Researcher: The binder covers a mostly helical face of a winged helix-turn-helix domain-containing protein from Cyanophyceae, along with neighbouring strands and loops.

The target sequence is: MTYLEFNILHLLANYPDRAWSRQQIIEKIWGWNCNNPGDEQIVSVHIAQIRKKLSQVDAAAAQLIKTVRNYGYRFDRPPICENTLNQNVS

The starting design, a 93-residue minibinder, is: SNPAEEAENEEVRAIVSRLFNKMGDNMDAIDDGEPLKDIMRRLKKLAREVKKARKKYRGNAIAQYHGANLELGVSALIDLVEIEQKAEAAAAN

The two are predicted to dock like this:
């Protein structure tokens, strides 16, 4: 995972369930220097790469990042894992 | 900048915008749970469209920059869908 991809993932994961617009992600990750036409669309390429790399580790991990239709992306908090809380079965 | 180059750049920007919109539609489709086979078909068609645009505008810097990014994004989505298809098959066992 590249440094850029990690920073995007870290941003989203720090605010679970918060929708981030593509423009907000650009401003937080690239700053105000990202002014080229189509710059906000480049975010979708990086999200696709992040989701692919997460799924290579765990097929369900790609579902941690969701599209917010016509807006951007969010990190969905994973459900609490009952297996780690259920000591009676270990 | 010359008018012919500016006219080509505007044409390329429109094509690039349309291709990015198609990629976004497929990302929405994955999240919406549309059949993965249908998404894969559209992604492979989109990959061909991106390659054709890059070939048509080989000397255009905007087309090469965005085309390269589109190829990476569409390829990543194809890989993601393949992984999800395998996960569905394994869960069915």

How do they fit together?

Modeller: The structures and binding outcomes are all computed, with no experimental measurement behind them. From binder helix 1, F20, M23 and M27 rest against target Q41, I42, S44, V45, I47 and Y73, while D28, D31 and D32 pair with target arginines. Binder helix 3 runs along the target from G38 to Q56. Each candidate is compared with the parent, the best design so far.

Researcher: Is predicted binding lower or higher after D31W?

Modeller: Much lower. Binder D31 forms a salt bridge with target R51, hydrogen-bonds to T67, including its backbone, and lies against K66. With tryptophan, the binder has no reliable placement. A bulky, neutral ring probably cannot replace a carboxylate in this polar network.

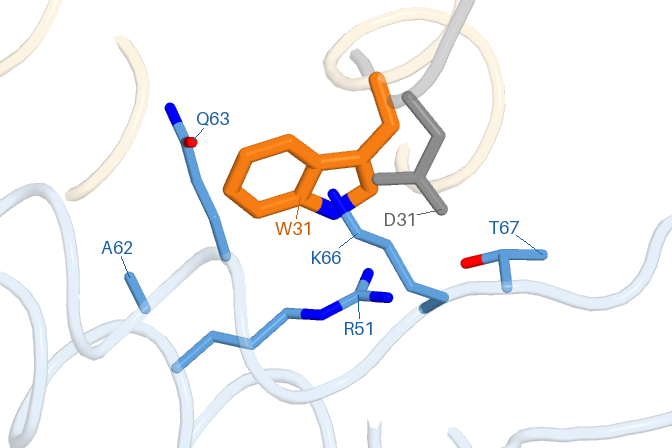
Binder mutation D31W, with the old side chain gray, the new one orange, and target residues including R51, K66 and T67 blue. Throughout, dashed lines are the polar contacts of just the one model drawn; the text counts only contacts that most of the models share.

Researcher: Is G73Y predicted to strengthen or weaken binding?

Modeller: To weaken it greatly. Binder G73, in helix 3, just grazes target V45, A48 and Q49, and the tyrosine variant cannot be positioned with confidence. Glycine may let the helices approach too closely for a ring to fit between them.

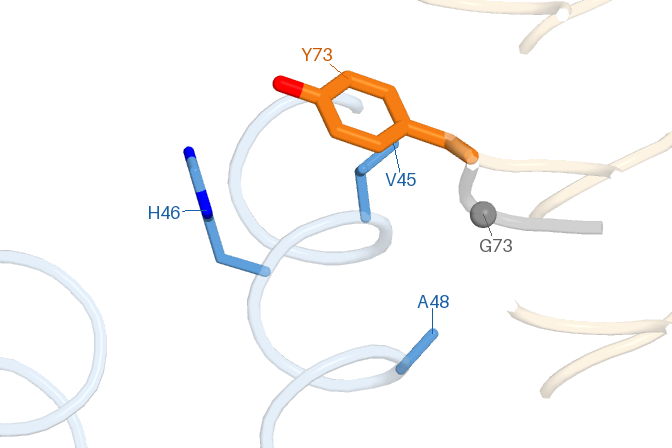
Binder mutation G73Y with target V45, H46 and A48.

Researcher: How should M23V+N69D rank against the parent?

Modeller: Far below it in predicted binding. Binder M23 in helix 1 sits against target S44 and V45, and binder N69 in helix 3 against target I42. The variant has no dependable binding arrangement. Valine may lack the reach, or aspartate may put charge against a hydrophobic patch, but the effects cannot be separated.

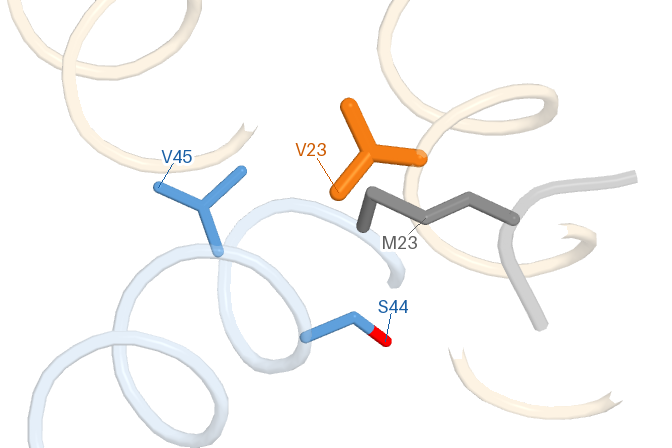
Binder mutation M23V with target S44 and V45.

Researcher: Should N69L be carried forward?

Modeller: No, it is predicted to undermine binding severely. Leucine looks a natural partner for target I42, which the asparagine touches, yet no convincing complex emerges. The site may depend on asparagine's shape or polarity.

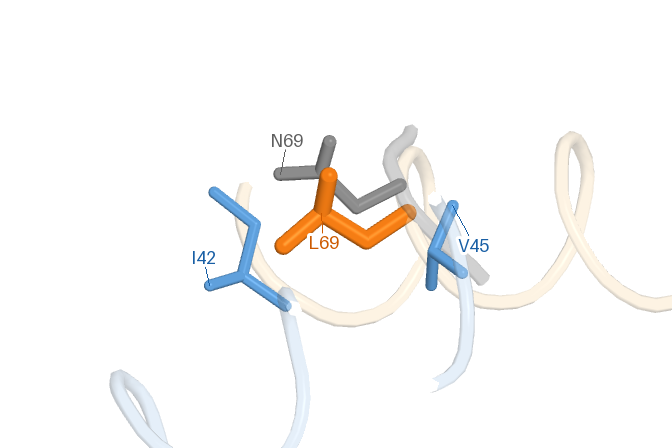
Binder mutation N69L with target I42 and V45.

Researcher: Is N2S+L72D likely to strengthen binding?

Modeller: Yes, predicted binding improves, and this becomes the parent. Binder position 2, in a loop, has no consistent target contact with either residue. Position 72, in helix 3, keeps its backbone hydrogen bond to target Q49. These contacts do not explain the gain, and neither mutation can take the credit alone.

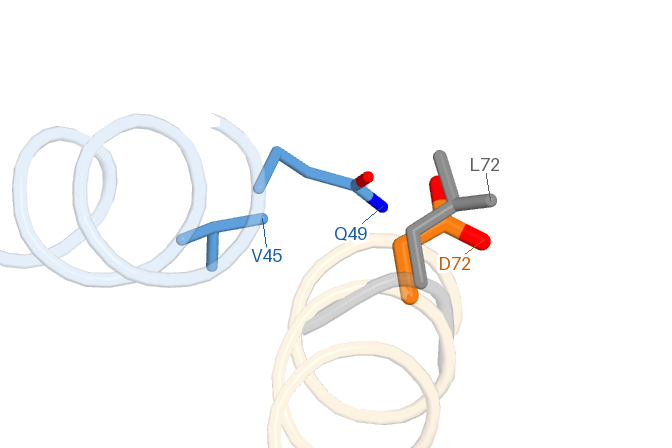
Binder mutation L72D with target V45 and Q49.

Researcher: Does binding survive F20N+A76W intact?

Modeller: No, modelled binding weakens sharply. In the parent, binder F20 leans on target Q41, and binder A76, in helix 3, nestles against target A48, Q49 and K52. The variant's placement is uncertain. Losing a ring at one site, forcing one into the other, or both could spoil the fit.

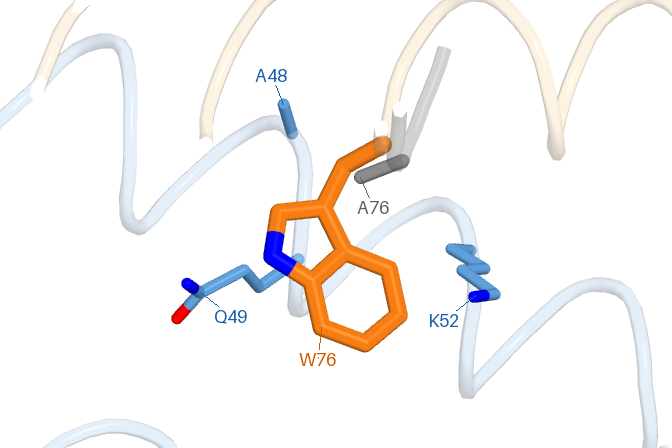
Binder mutation A76W with target A48, Q49 and K52.

Researcher: Is binding expected to be lower or higher after A87K?

Modeller: Far lower. Binder A87, in helix 3, only brushes target A59. Lysine lies against A59 and hydrogen-bonds to its backbone and to target S55, while binder E84 also gains a hydrogen bond to S55. The contacts leave the loss unexplained: more interactions need not mean a better interface.

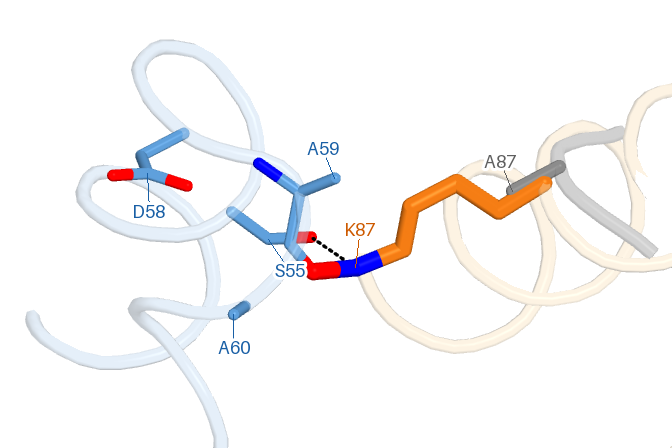
Binder mutation A87K with target S55, D58, A59 and A60.

Researcher: Is E10A predicted to strengthen or weaken binding?

Modeller: To strengthen it, so it joins N2S+L72D in the parent. Neither glutamate nor alanine at this helix 1 position keeps in contact with the target. Alanine favors helices and might help the binder's own fold, but that is conjecture.

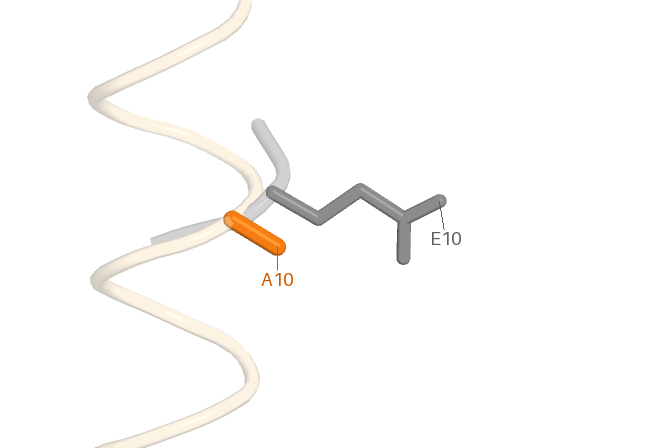
Binder mutation E10A, with no target residue near enough to draw.

Researcher: Where does D31W+D79Q rank against the parent?

Modeller: Far below it in the predictions. Binder D31 pairs with target R51 and hydrogen-bonds to T67, while binder D79, in helix 3, forms a salt bridge with target K52. With both charges gone, no trustworthy complex results. D31W was already very damaging alone, so the cost of D79Q is unknown.

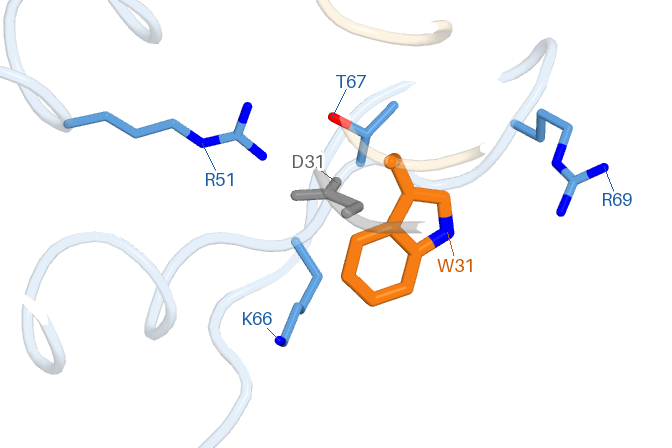
Binder mutation D31W with target R51, K66, T67 and R69.

Researcher: Should H66V go into the design?

Modeller: No, computed binding falls steeply. Binder H66, in helix 3, rests on target I42 in this parent, whereas valine makes no lasting target contact, probably because it is too short. Binder D31 gains packing against target T67, which evidently does not compensate.

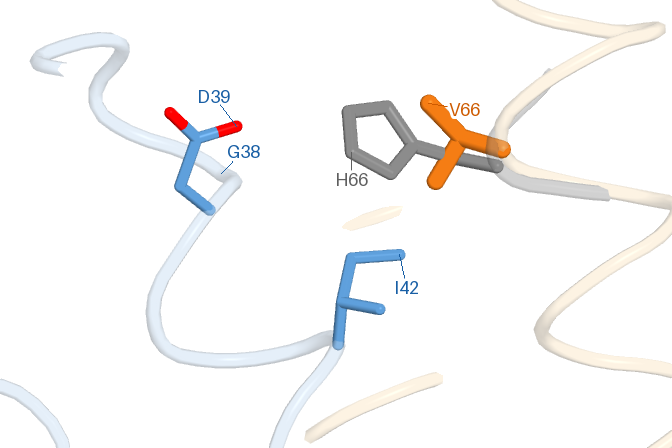
Binder mutation H66V with target G38, D39 and I42.

Researcher: Is A76L+A87F likely to strengthen binding?

Modeller: No, it is predicted to weaken it greatly. Binder A76 fits against target A48, Q49 and K52, and binder A87 skims target A59. With both enlarged, the binder finds no clear seat. Crowding at 76 is plausible, though phenylalanine at 87 may contribute.

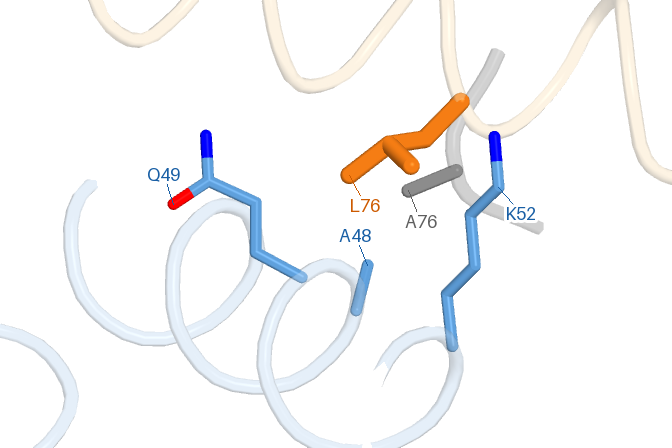
Binder mutation A76L with target A48, Q49 and K52.

Researcher: Does binding hold up after G73L?

Modeller: No, predicted binding is much weaker. Binder G73 lightly touches target V45 and A48, and leucine leaves the complex unresolved. An aliphatic side chain thus fares badly here, as the aromatic one does, which suggests a lack of room.

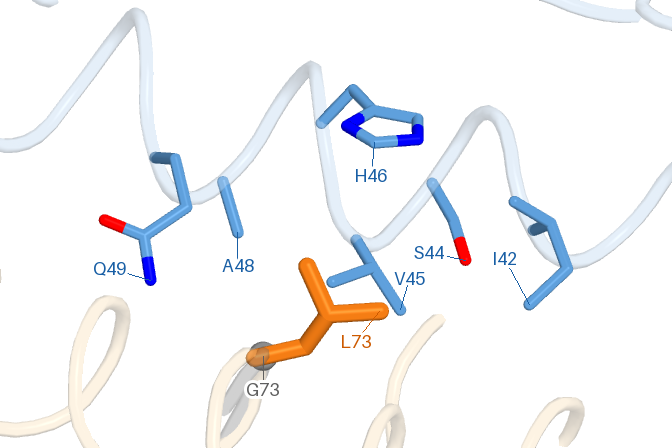
Binder mutation G73L laid onto the parent's pose, with target residues including V45, A48 and Q49.

Researcher: Does F20H+D72K lower or raise predicted binding?

Modeller: It lowers it by a wide margin. Binder F20 covers target Q41, I42 and V45 in this parent. Histidine keeps only Q41, adding a hydrogen bond to its backbone. At binder position 72, the backbone hydrogen bond to target Q49 gives way to a glancing touch. Binder H66 also loses target I42, while binder N69 gains target V45. Reduced hydrophobic cover could be responsible, but so could the charge reversal.

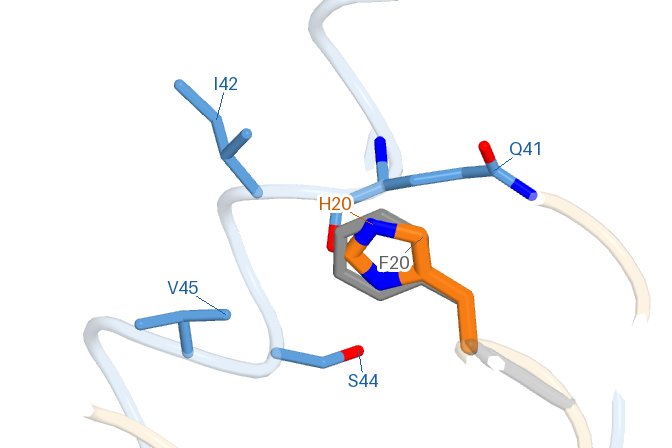
Binder mutation F20H with target Q41, I42, S44 and V45.

Researcher: Would M27R+D31K strengthen or weaken binding?

Modeller: It is predicted to weaken it drastically. Binder M27 lies on the hydrophobic patch of target I47, A48 and Y73, and binder D31 engages target R51 and T67. The variant has no credible docked position. Arginine probably suits that patch poorly, and lysine may repel target R51, though neither effect is isolated.

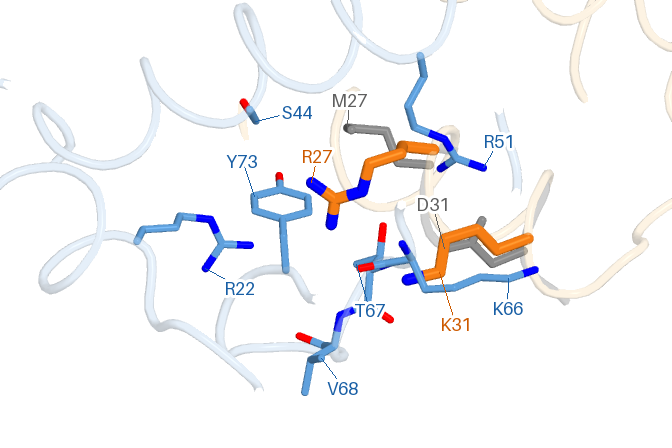
Binder mutations M27R+D31K laid onto the parent's pose, with target residues including R51, T67 and Y73.

Researcher: How does A76I rank against the parent?

Modeller: Far below it in modelled binding. Alanine sits against target A48, Q49 and K52, whereas isoleucine leaves the binder's position in doubt. Here a larger residue at 76 does the damage alone, which supports crowding as an explanation for the tryptophan and leucine candidates too.

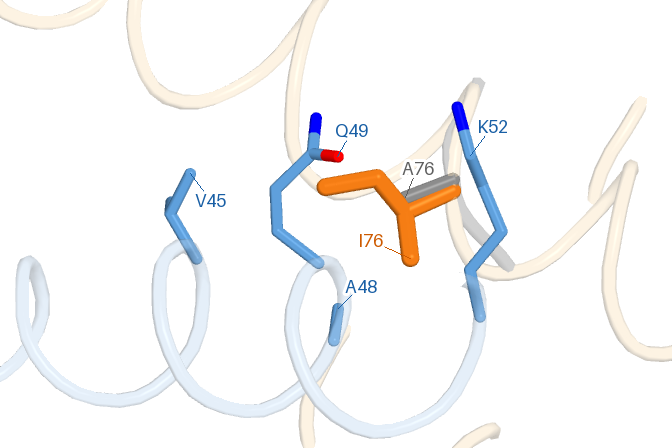
Binder mutation A76I laid onto the parent's pose, with target V45, A48, Q49 and K52.

Researcher: Should Y65V+N69V be kept?

Modeller: No, it is expected to undermine binding badly. Both helix 3 residues meet target I42, Y65 only faintly, and the variant yields no well-defined complex. Valine's branched shape may suit neither the helix nor the contact. Every candidate replacing binder N69 has fared poorly, although only N69L isolates that position.

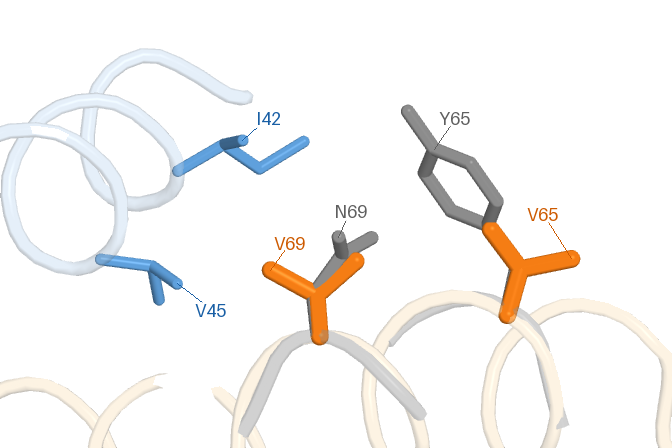
Binder mutations Y65V+N69V with target I42 and V45.

Researcher: Is D28V likely to strengthen binding?

Modeller: Yes, predicted binding improves, and the mutation is kept. Binder D28, in helix 1, lies against target R69 and forms a salt bridge with it. Valine packs against both R69 and T67 of the target. Binder D25 now pairs with R69, while binder D32 loses that pairing, and binder D31 keeps its hydrogen bond to the backbone of target T67 but loses the one to its side chain. The gain may come from added nonpolar packing while another aspartate satisfies the arginine.

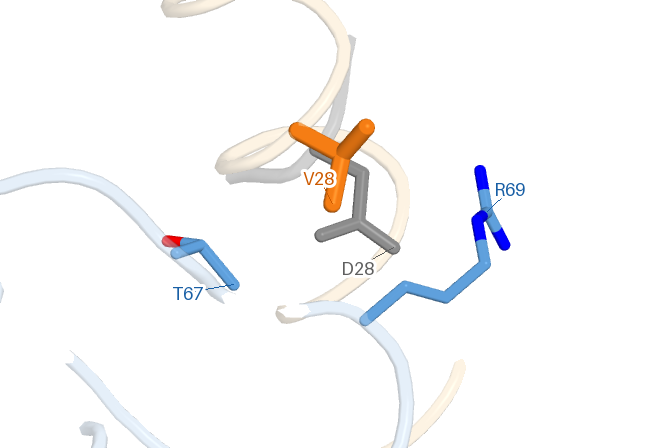
Binder mutation D28V with target T67 and R69.

Researcher: Which design is best overall?

Modeller: The one carrying N2S+E10A+D28V+L72D. It ranks far above the start in predicted binding, and its interface is modelled with confidence.

Its sequence is: SSPAEEAENAEVRAIVSRLFNKMGDNMVAIDDGEPLKDIMRRLKKLAREVKKARKKYRGNAIAQYHGANLEDGVSALIDLVEIEQKAEAAAAN

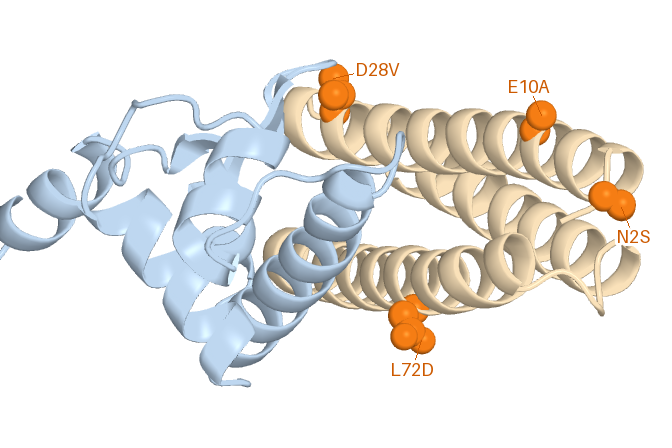
The whole final complex, with the target pale blue, the binder pale orange and side chains that differ from the start as orange spheres.

Researcher: What does this target want from a binder?

Modeller: The predictions favor two closely fitting helices that combine hydrophobic packing with acidic partners for the target's basic residues. On binder helix 1, that means nonpolar F20, M23 and M27 over the target surface from Q41 to A48 and at Y73. Binder D31 supplies a carboxylate for target R51 and the T67 backbone. At binder position 28, valine is preferred to aspartate, with D25 pairing with target R69.

On helix 3, they favor H66 and N69 against target I42, and very small residues, G73 and A76, facing the target helix around A48. Binder D79 pairs with target K52, while binder L77, L80, I83 and E84 extend the packing as far as target A59, though no candidate isolates their contributions.

The predictions argue against bulk at binder positions 73 and 76, tryptophan at 31, valine at 66, leucine at 69 and lysine at 87. Polar replacements at 20 or 27 and valine at 23 also look unfavorable, but appear only alongside other mutations.